How does a small helical protein hold on to a surface where greasy side chains lie among charges and exposed backbone? That is the problem posed by this site on ribosome maturation factor RimM from Colwellia psychrerythraea, where strands and loops mix all three.

Here is the target: MSTEEKKIILGKVGAVYGIKGWLKIHSFTDETEAILDYFPWSLKLGNNTQTVEITDWRKHNKVLIVKVAGIDDRDEAQALVGSEILTNEAALPELSEDDFYWRDLIGMSVVTNKGYDLGVVTDMMETGANDVLVVKANLKDGFSKKERLIPYLFEQVIESVSIENKQICVDWDPGF

And here is our starting minibinder: QHFPISATAREIIEFLRRYGFPEEDVEFVERVAREDPKLMEVLERMFAQFDGGTPRFLAELHRFLRFLQ

Predicted complex (target, then binder):
Amino acid sequence: MSTEEKKIILGKVGAVYGIKGWLKIHSFTDETEAILDYFPWSLKLGNNTQTVEITDWRKHNKVLIVKVAGIDDRDEAQALVGSEILTNEAALPELSEDDFYWRDLIGMSVVTNKGYDLGVVTDMMETGANDVLVVKANLKDGFSKKERLIPYLFEQVIESVSIENKQICVDWDPGF
Amino acid sequence: QHFPISATAREIIEFLRRYGFPEEDVEFVERVAREDPKLMEVLERMFAQFDGGTPRFLAELHRFLRFLQ
Repeated sequence: MSTEEKKIILGKVGAVYGIKGWLKIHSFTDETEAILDYFPWSLKLGNNTQTVEITDWRKHNKVLIVKVAGIDDRDEAQALVGSEILTNEAALPELSEDDFYWRDLIGMSVVTNKGYDLGVVTDMMETGANDVLVVKANLKDGFSKKERLIPYLFEQVIESVSIENKQICVDWDPGF
Repeated sequence: QHFPISATAREIIEFLRRYGFPEEDVEFVERVAREDPKLMEVLERMFAQFDGGTPRFLAELHRFLRFLQ
């Protein structure tokens, strides 16, 4: 990290979309909607920088459009076109559940939504279907499992990932 | 014969048929065995810890196979 508390550029405000103040967003992130995980945005145009609140967004094909609080018509939106979209570098890892790198997952505890300790992530397996967490069971596991193979699927299986607490919560039967 | 410790695709398919899983699940395992060695390894490791065809296990296996398809 070359500078601390430095804002980083995530994208640019593109053309106005429609007449109600919506704006097209050109995202520099690998997945277009990942930019939405890095609030608050600051918009820099020339020497002016302002922090904004995004109140709504839609994705159509690969085009992301957003609504900025207080920007309600085309003329107001036009004033923001060309702005650089910035956020604080220090917030990046805390804002993205879907962008966790595999190396950051190794060593995390895995617990069920009922509080059962399934063990610790030791590996990830990339398959043609889903990524799969390899969770090594504790030595005296109550279900005599050596490991659990848990699909890395948000909402269906993975309920939360906490980097701060080093913990993944899952909807999983501890006997499976 | 090898089911509780290790399983091959054939042993897994025989289990699925024995317990009445739909043919789509059998066809899925056949395809995985041909085309996706990492996913086949996942299936084999899961079945190596198999403790029997209890109703609870079968319900969770059905759910698991749905996630992978």

The structures and binding effects we will discuss are all predictions, so please do not take them for experimental results. The binder has 69 residues, and any higher residue number belongs to the target. Each variant is built on, and compared with, the best design so far, which I call the template.

We begin with K38G, in helix 3, where the binder's lysine rests against target Thr127. The mutation is predicted to be neutral. Glycine only grazes Met125, Glu126 and Thr127, so the lysine's contact probably contributes little. The template stays.

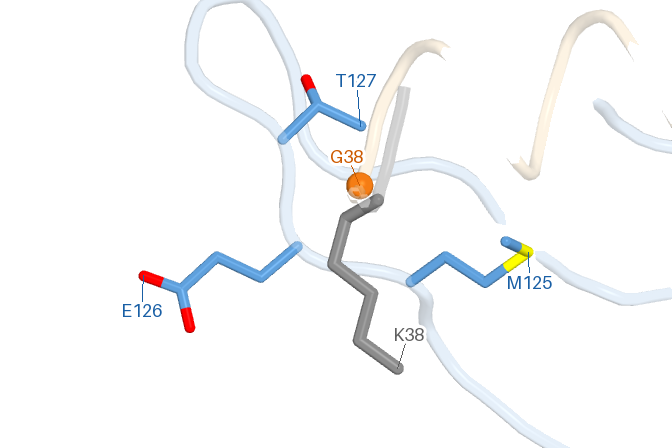
K38G beside target Met125, Glu126 and Thr127, with the old side chain gray, the new residue orange and the target blue. The close-ups each come from a single predicted structure, whose polar contacts are dashed; a bond that most other predictions lack is treated as absent in the text.

In helix 4, take R56D with F67Q. Arg56 forms a salt bridge with Asp173, and Phe67 lies against Pro151, Leu153, Gln156, Val157 and Trp172. This pair is expected to hurt and is dropped. Asp56 now faces a like charge, while Gln67 retains only Val157. Repulsion and lost hydrophobic packing are both plausible causes.

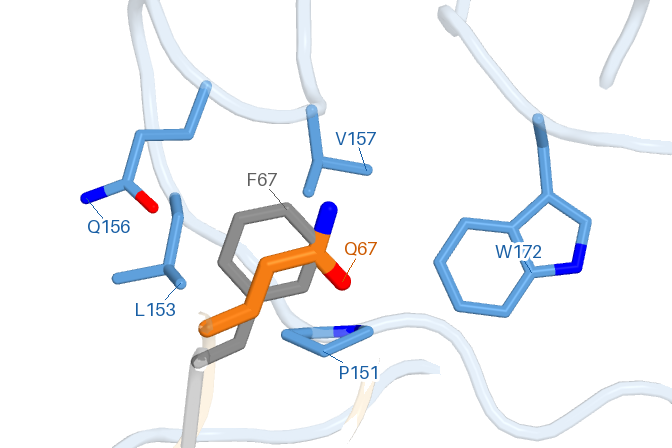
F67Q among target Pro151, Leu153, Gln156, Val157 and Trp172.

F67M changes the same phenylalanine, and its partner L68Y replaces a leucine that hardly reaches Ala129 and Asn130. The prediction is a tie, so neither is kept. Met67 gives up Gln156 and Trp172, whereas Tyr68 covers Ala129, Asn130, Val132 and Pro151 and hydrogen bonds to the target backbone. A loss and a gain may be cancelling.

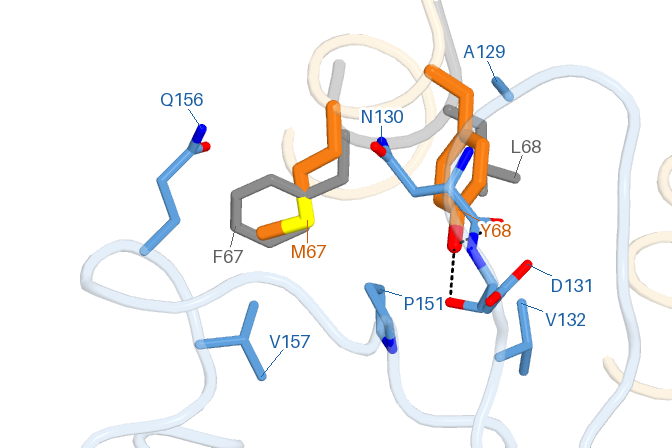
F67M and L68Y with target residues including Asn130, Val132, Pro151 and Val157.

Now consider E60N with L68M. Glu60 touches Phe176 and sits close to another acid, Asp173, while Leu68 has only its glancing contacts. The variant is predicted to stabilize the complex and becomes the template. Asn60 hydrogen bonds to Asp173, and Met68 reaches Asn130 and Pro151. An amide can donate a hydrogen bond where a carboxylate repels, although the added packing could also explain the gain.

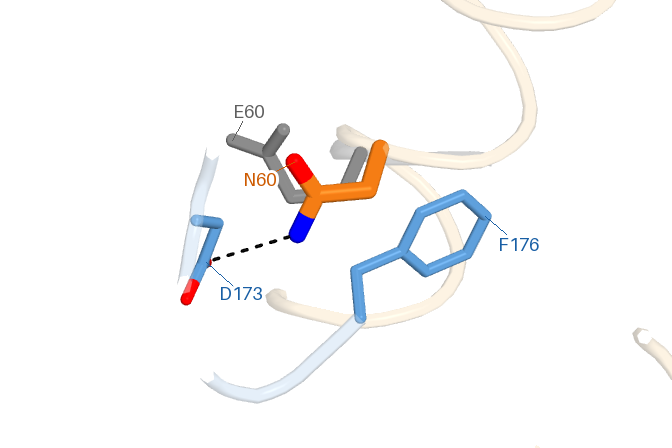
E60N next to target Asp173 and Phe176.

Next come M46I, at a methionine touching Leu149 and Phe176, and F67L, in the patch around Val157. Together they come out ahead in the prediction, and both are carried forward. Each new side chain keeps its predecessor's partners, while binder Arg63 gains contact with Trp172 and hydrogen bonds to the backbone of Gln156 and Asp171. Perhaps the helices settle more comfortably, but we cannot credit either mutation alone.

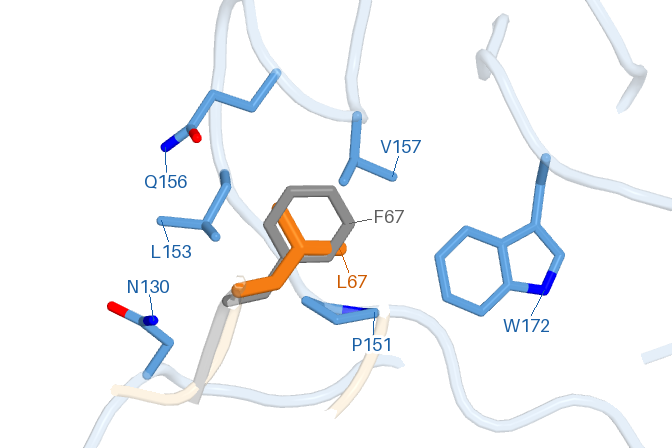
F67L with target Asn130, Pro151, Leu153, Gln156, Val157 and Trp172.

What about D36H with I46W? Asp36, in a binder loop, hydrogen bonds to the backbone of Gly128, and Ile46 touches Leu149 and Phe176. The calculation strongly disfavors this variant, and we leave it. His36 touches Gly128 without the hydrogen bond. Trp46 adds Trp172, but binder Val42 loses Leu149 and Gln49 loses its bond to the Lys146 backbone. I suspect the bulky indole displaces its neighbors, though the loop change may also cost something.

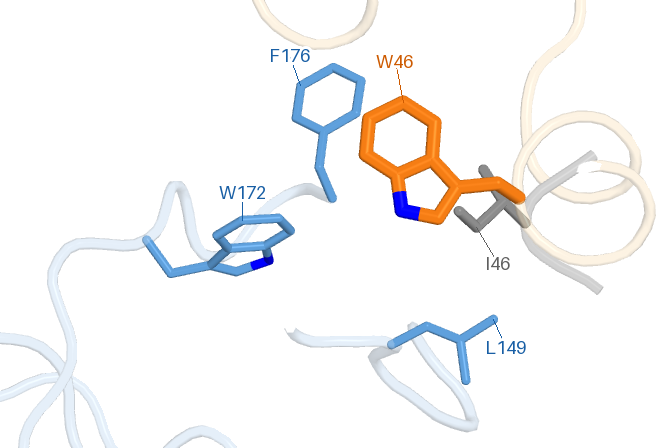
I46W against target Leu149, Trp172 and Phe176.

K38I returns us to the lysine lying on Thr127. It is expected to make no real difference, and the template stands. Isoleucine spreads across Met125, Glu126 and Thr127, which suggests that covering more of this stretch buys little.

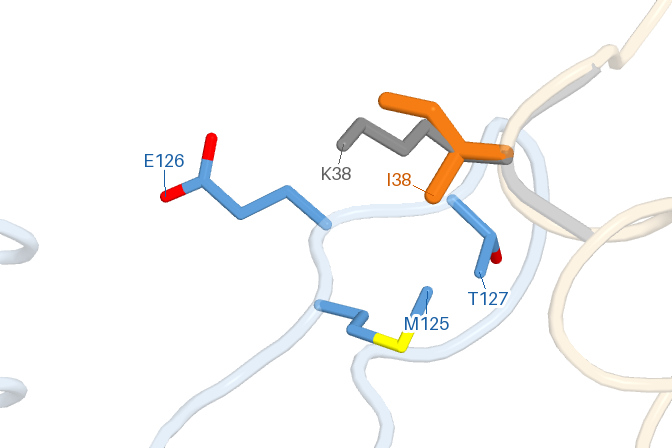
K38I alongside target Met125, Glu126 and Thr127.

R45I replaces the helix 3 arginine that pairs with Glu147. This mutation is predicted to be deleterious, so arginine stays. Isoleucine touches Glu147 and Leu149 but offers the acid no countercharge, and binder Val42 and Ile46 lose Val132 and Leu149, respectively. The arginine probably supplies both charge pairing and a fit that suits its neighbors.

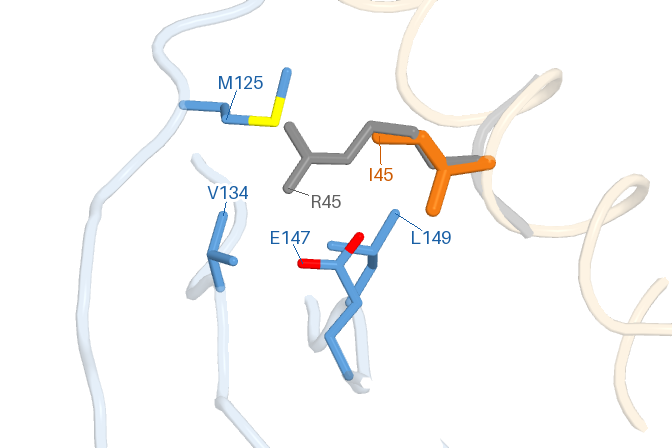
R45I with target Met125, Val134, Glu147 and Leu149.

D36S and R56N alter two polar links, the hydrogen bond to Gly128 and the salt bridge to Asp173. The variant comes out level in the prediction and is not adopted. Ser36 bonds to the backbone of Thr127 instead, and Asn56 hydrogen bonds to Asp173. Uncharged polar groups can apparently stand in here.

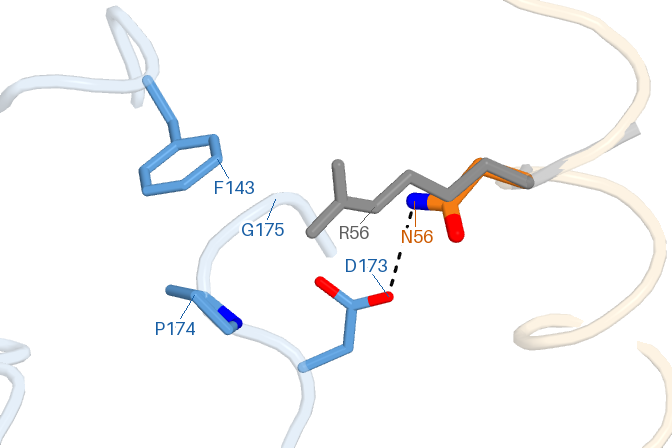
R56N near target Phe143, Asp173, Pro174 and Gly175.

With R56K and L61Y, we again change the partner of Asp173, along with a leucine touching Phe176. The pair is probably disfavored by the calculation, so the template holds. Lys56 keeps the salt bridge and Tyr61 still meets Phe176, leaving no clear explanation in these contacts.

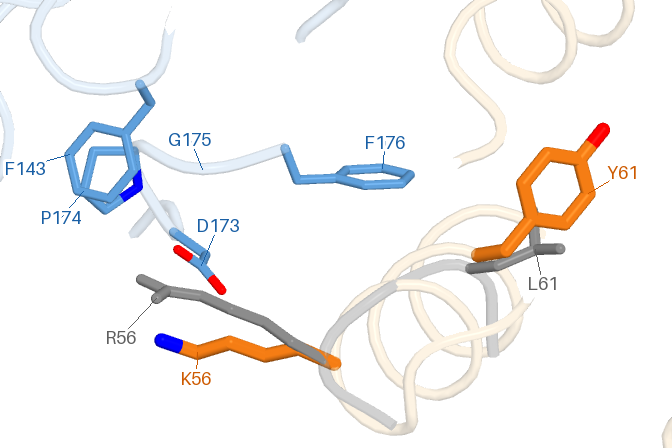
R56K and L61Y with target Phe143 and the stretch from Asp173 to Phe176.

K38Y puts an aromatic ring in place of the lysine beside Thr127. The calculation has no preference, and we keep lysine. Tyrosine touches Met125 as well as Thr127, but like glycine and isoleucine, it points to a tolerant position.

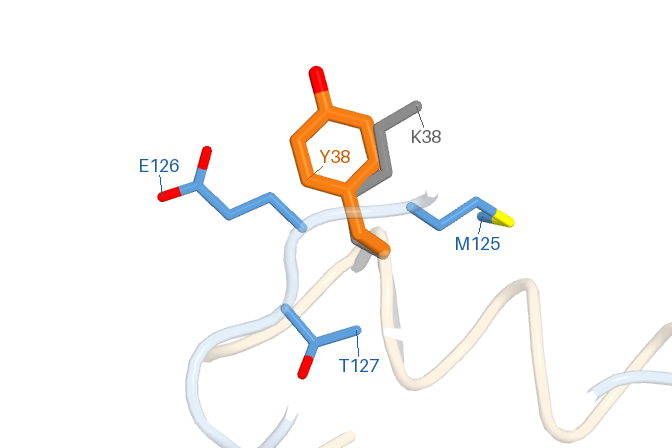
K38Y beside target Met125, Glu126 and Thr127.

Now take E41Y with N60V. Glu41 leans on Met125, while Asn60 touches Phe176 and hydrogen bonds to Asp173. These mutations are predicted to destabilize the complex and are set aside. Tyr41 still meets Met125, and Val60 keeps its neighbors but cannot make the hydrogen bond. Binder Phe64 and Leu67 also lose some packing. The missing bond may loosen helix 4, though the tyrosine could share the blame.

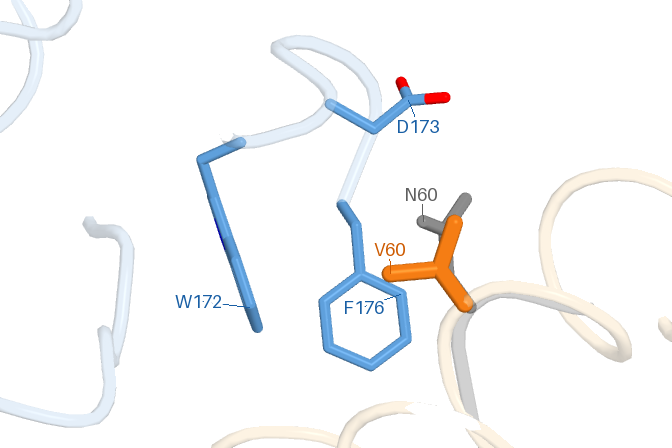
N60V with target Trp172, Asp173 and Phe176.

G53P changes a binder loop glycine that has no lasting contact with the target. It is expected to help slightly and joins the template. Proline makes no lasting contact either, and the only addition is Asp36 touching Thr127. Proline might stiffen the loop between helices 3 and 4, but the contacts cannot establish that.

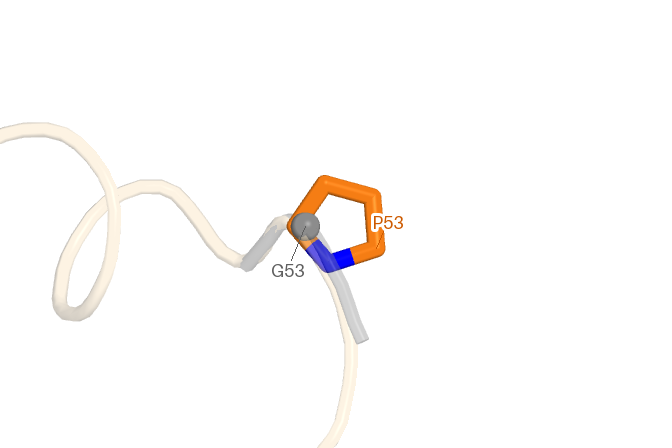
G53P, with the old binder laid onto the new pose and no target residue near enough to draw.

Consider D36Q with V42M. Asp36 touches Thr127 and bonds to the Gly128 backbone, and Val42 nestles among Met125, Val132 and Leu149. This variant comes out behind in the prediction and is dropped. Gln36 merely brushes Thr127. Met42 adds Thr127 to its partners, but Ile46 loses Leu149 and Arg63 loses its salt bridge to Asp171. Either the lost hydrogen bond or crowding by methionine could be responsible.

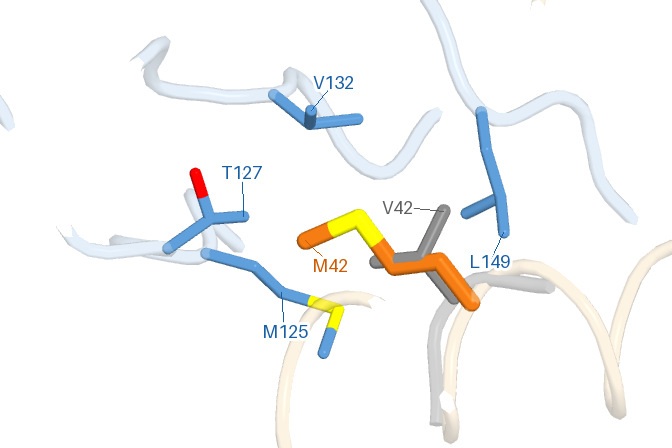
V42M among target Met125, Thr127, Val132 and Leu149.

F57I and M68L replace a ring lying against Phe176 and a methionine touching Asn130, Val132 and Pro151. The combination is expected to hurt, so neither is kept. Ile57 scarcely reaches Phe176, Leu68 only skims Ala129 and Asn130, and neighboring Leu67 loses Pro151 and its backbone hydrogen bond to Asn130. Both replacements seem to lack the necessary reach.

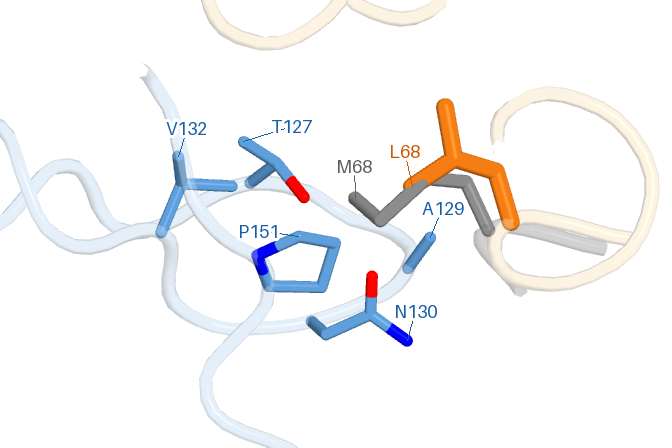
M68L with target Thr127, Ala129, Asn130, Val132 and Pro151.

The best design overall therefore carries M46I, G53P, E60N, F67L and L68M. It comes out far ahead of the start in the prediction, with a confidently modelled interface.

Here is its sequence: QHFPISATAREIIEFLRRYGFPEEDVEFVERVAREDPKLMEVLERIFAQFDGPTPRFLANLHRFLRLMQ

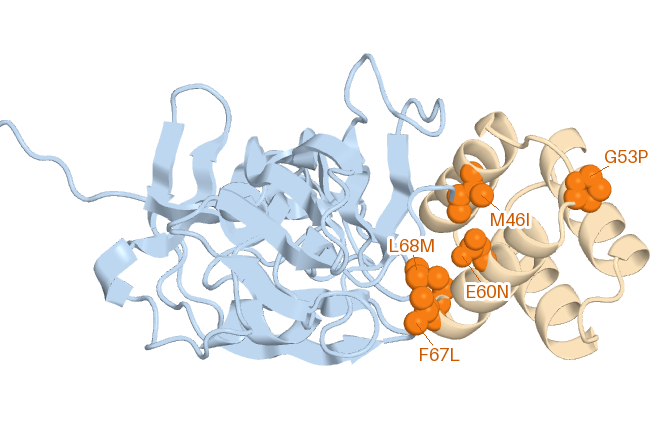
The whole final complex, with the target pale blue, the binder pale orange and side chains that differ from the start as orange spheres.

So what does this target want? The predictions favor well-fitted hydrophobic side chains on helices 3 and 4. Compact Val42 and Ile46 cover the area around target Leu149, while Phe57, Leu61 and Phe64 gather around Phe176. Leu67 serves the patch by Val157 and Trp172, and the long Met68 reaches Val132 and Pro151.

Around that core, they favor polar partners for the target's acids: Arg45 for Glu147, Arg63 for Asp171, and Asn60 with a donor at 56 for Asp173. Gln49 and a small polar residue at 36 bond to exposed backbone. Position 38 is permissive, and proline at 53 offers a slight predicted benefit.

The clearest warning is against trading Arg45 for a hydrophobic residue. More tentatively, because the mutations come in pairs, the predictions argue against acids facing Asp173, extra bulk at 42 or 46, a polar side chain at 67, and shorter reach at 57 or 68.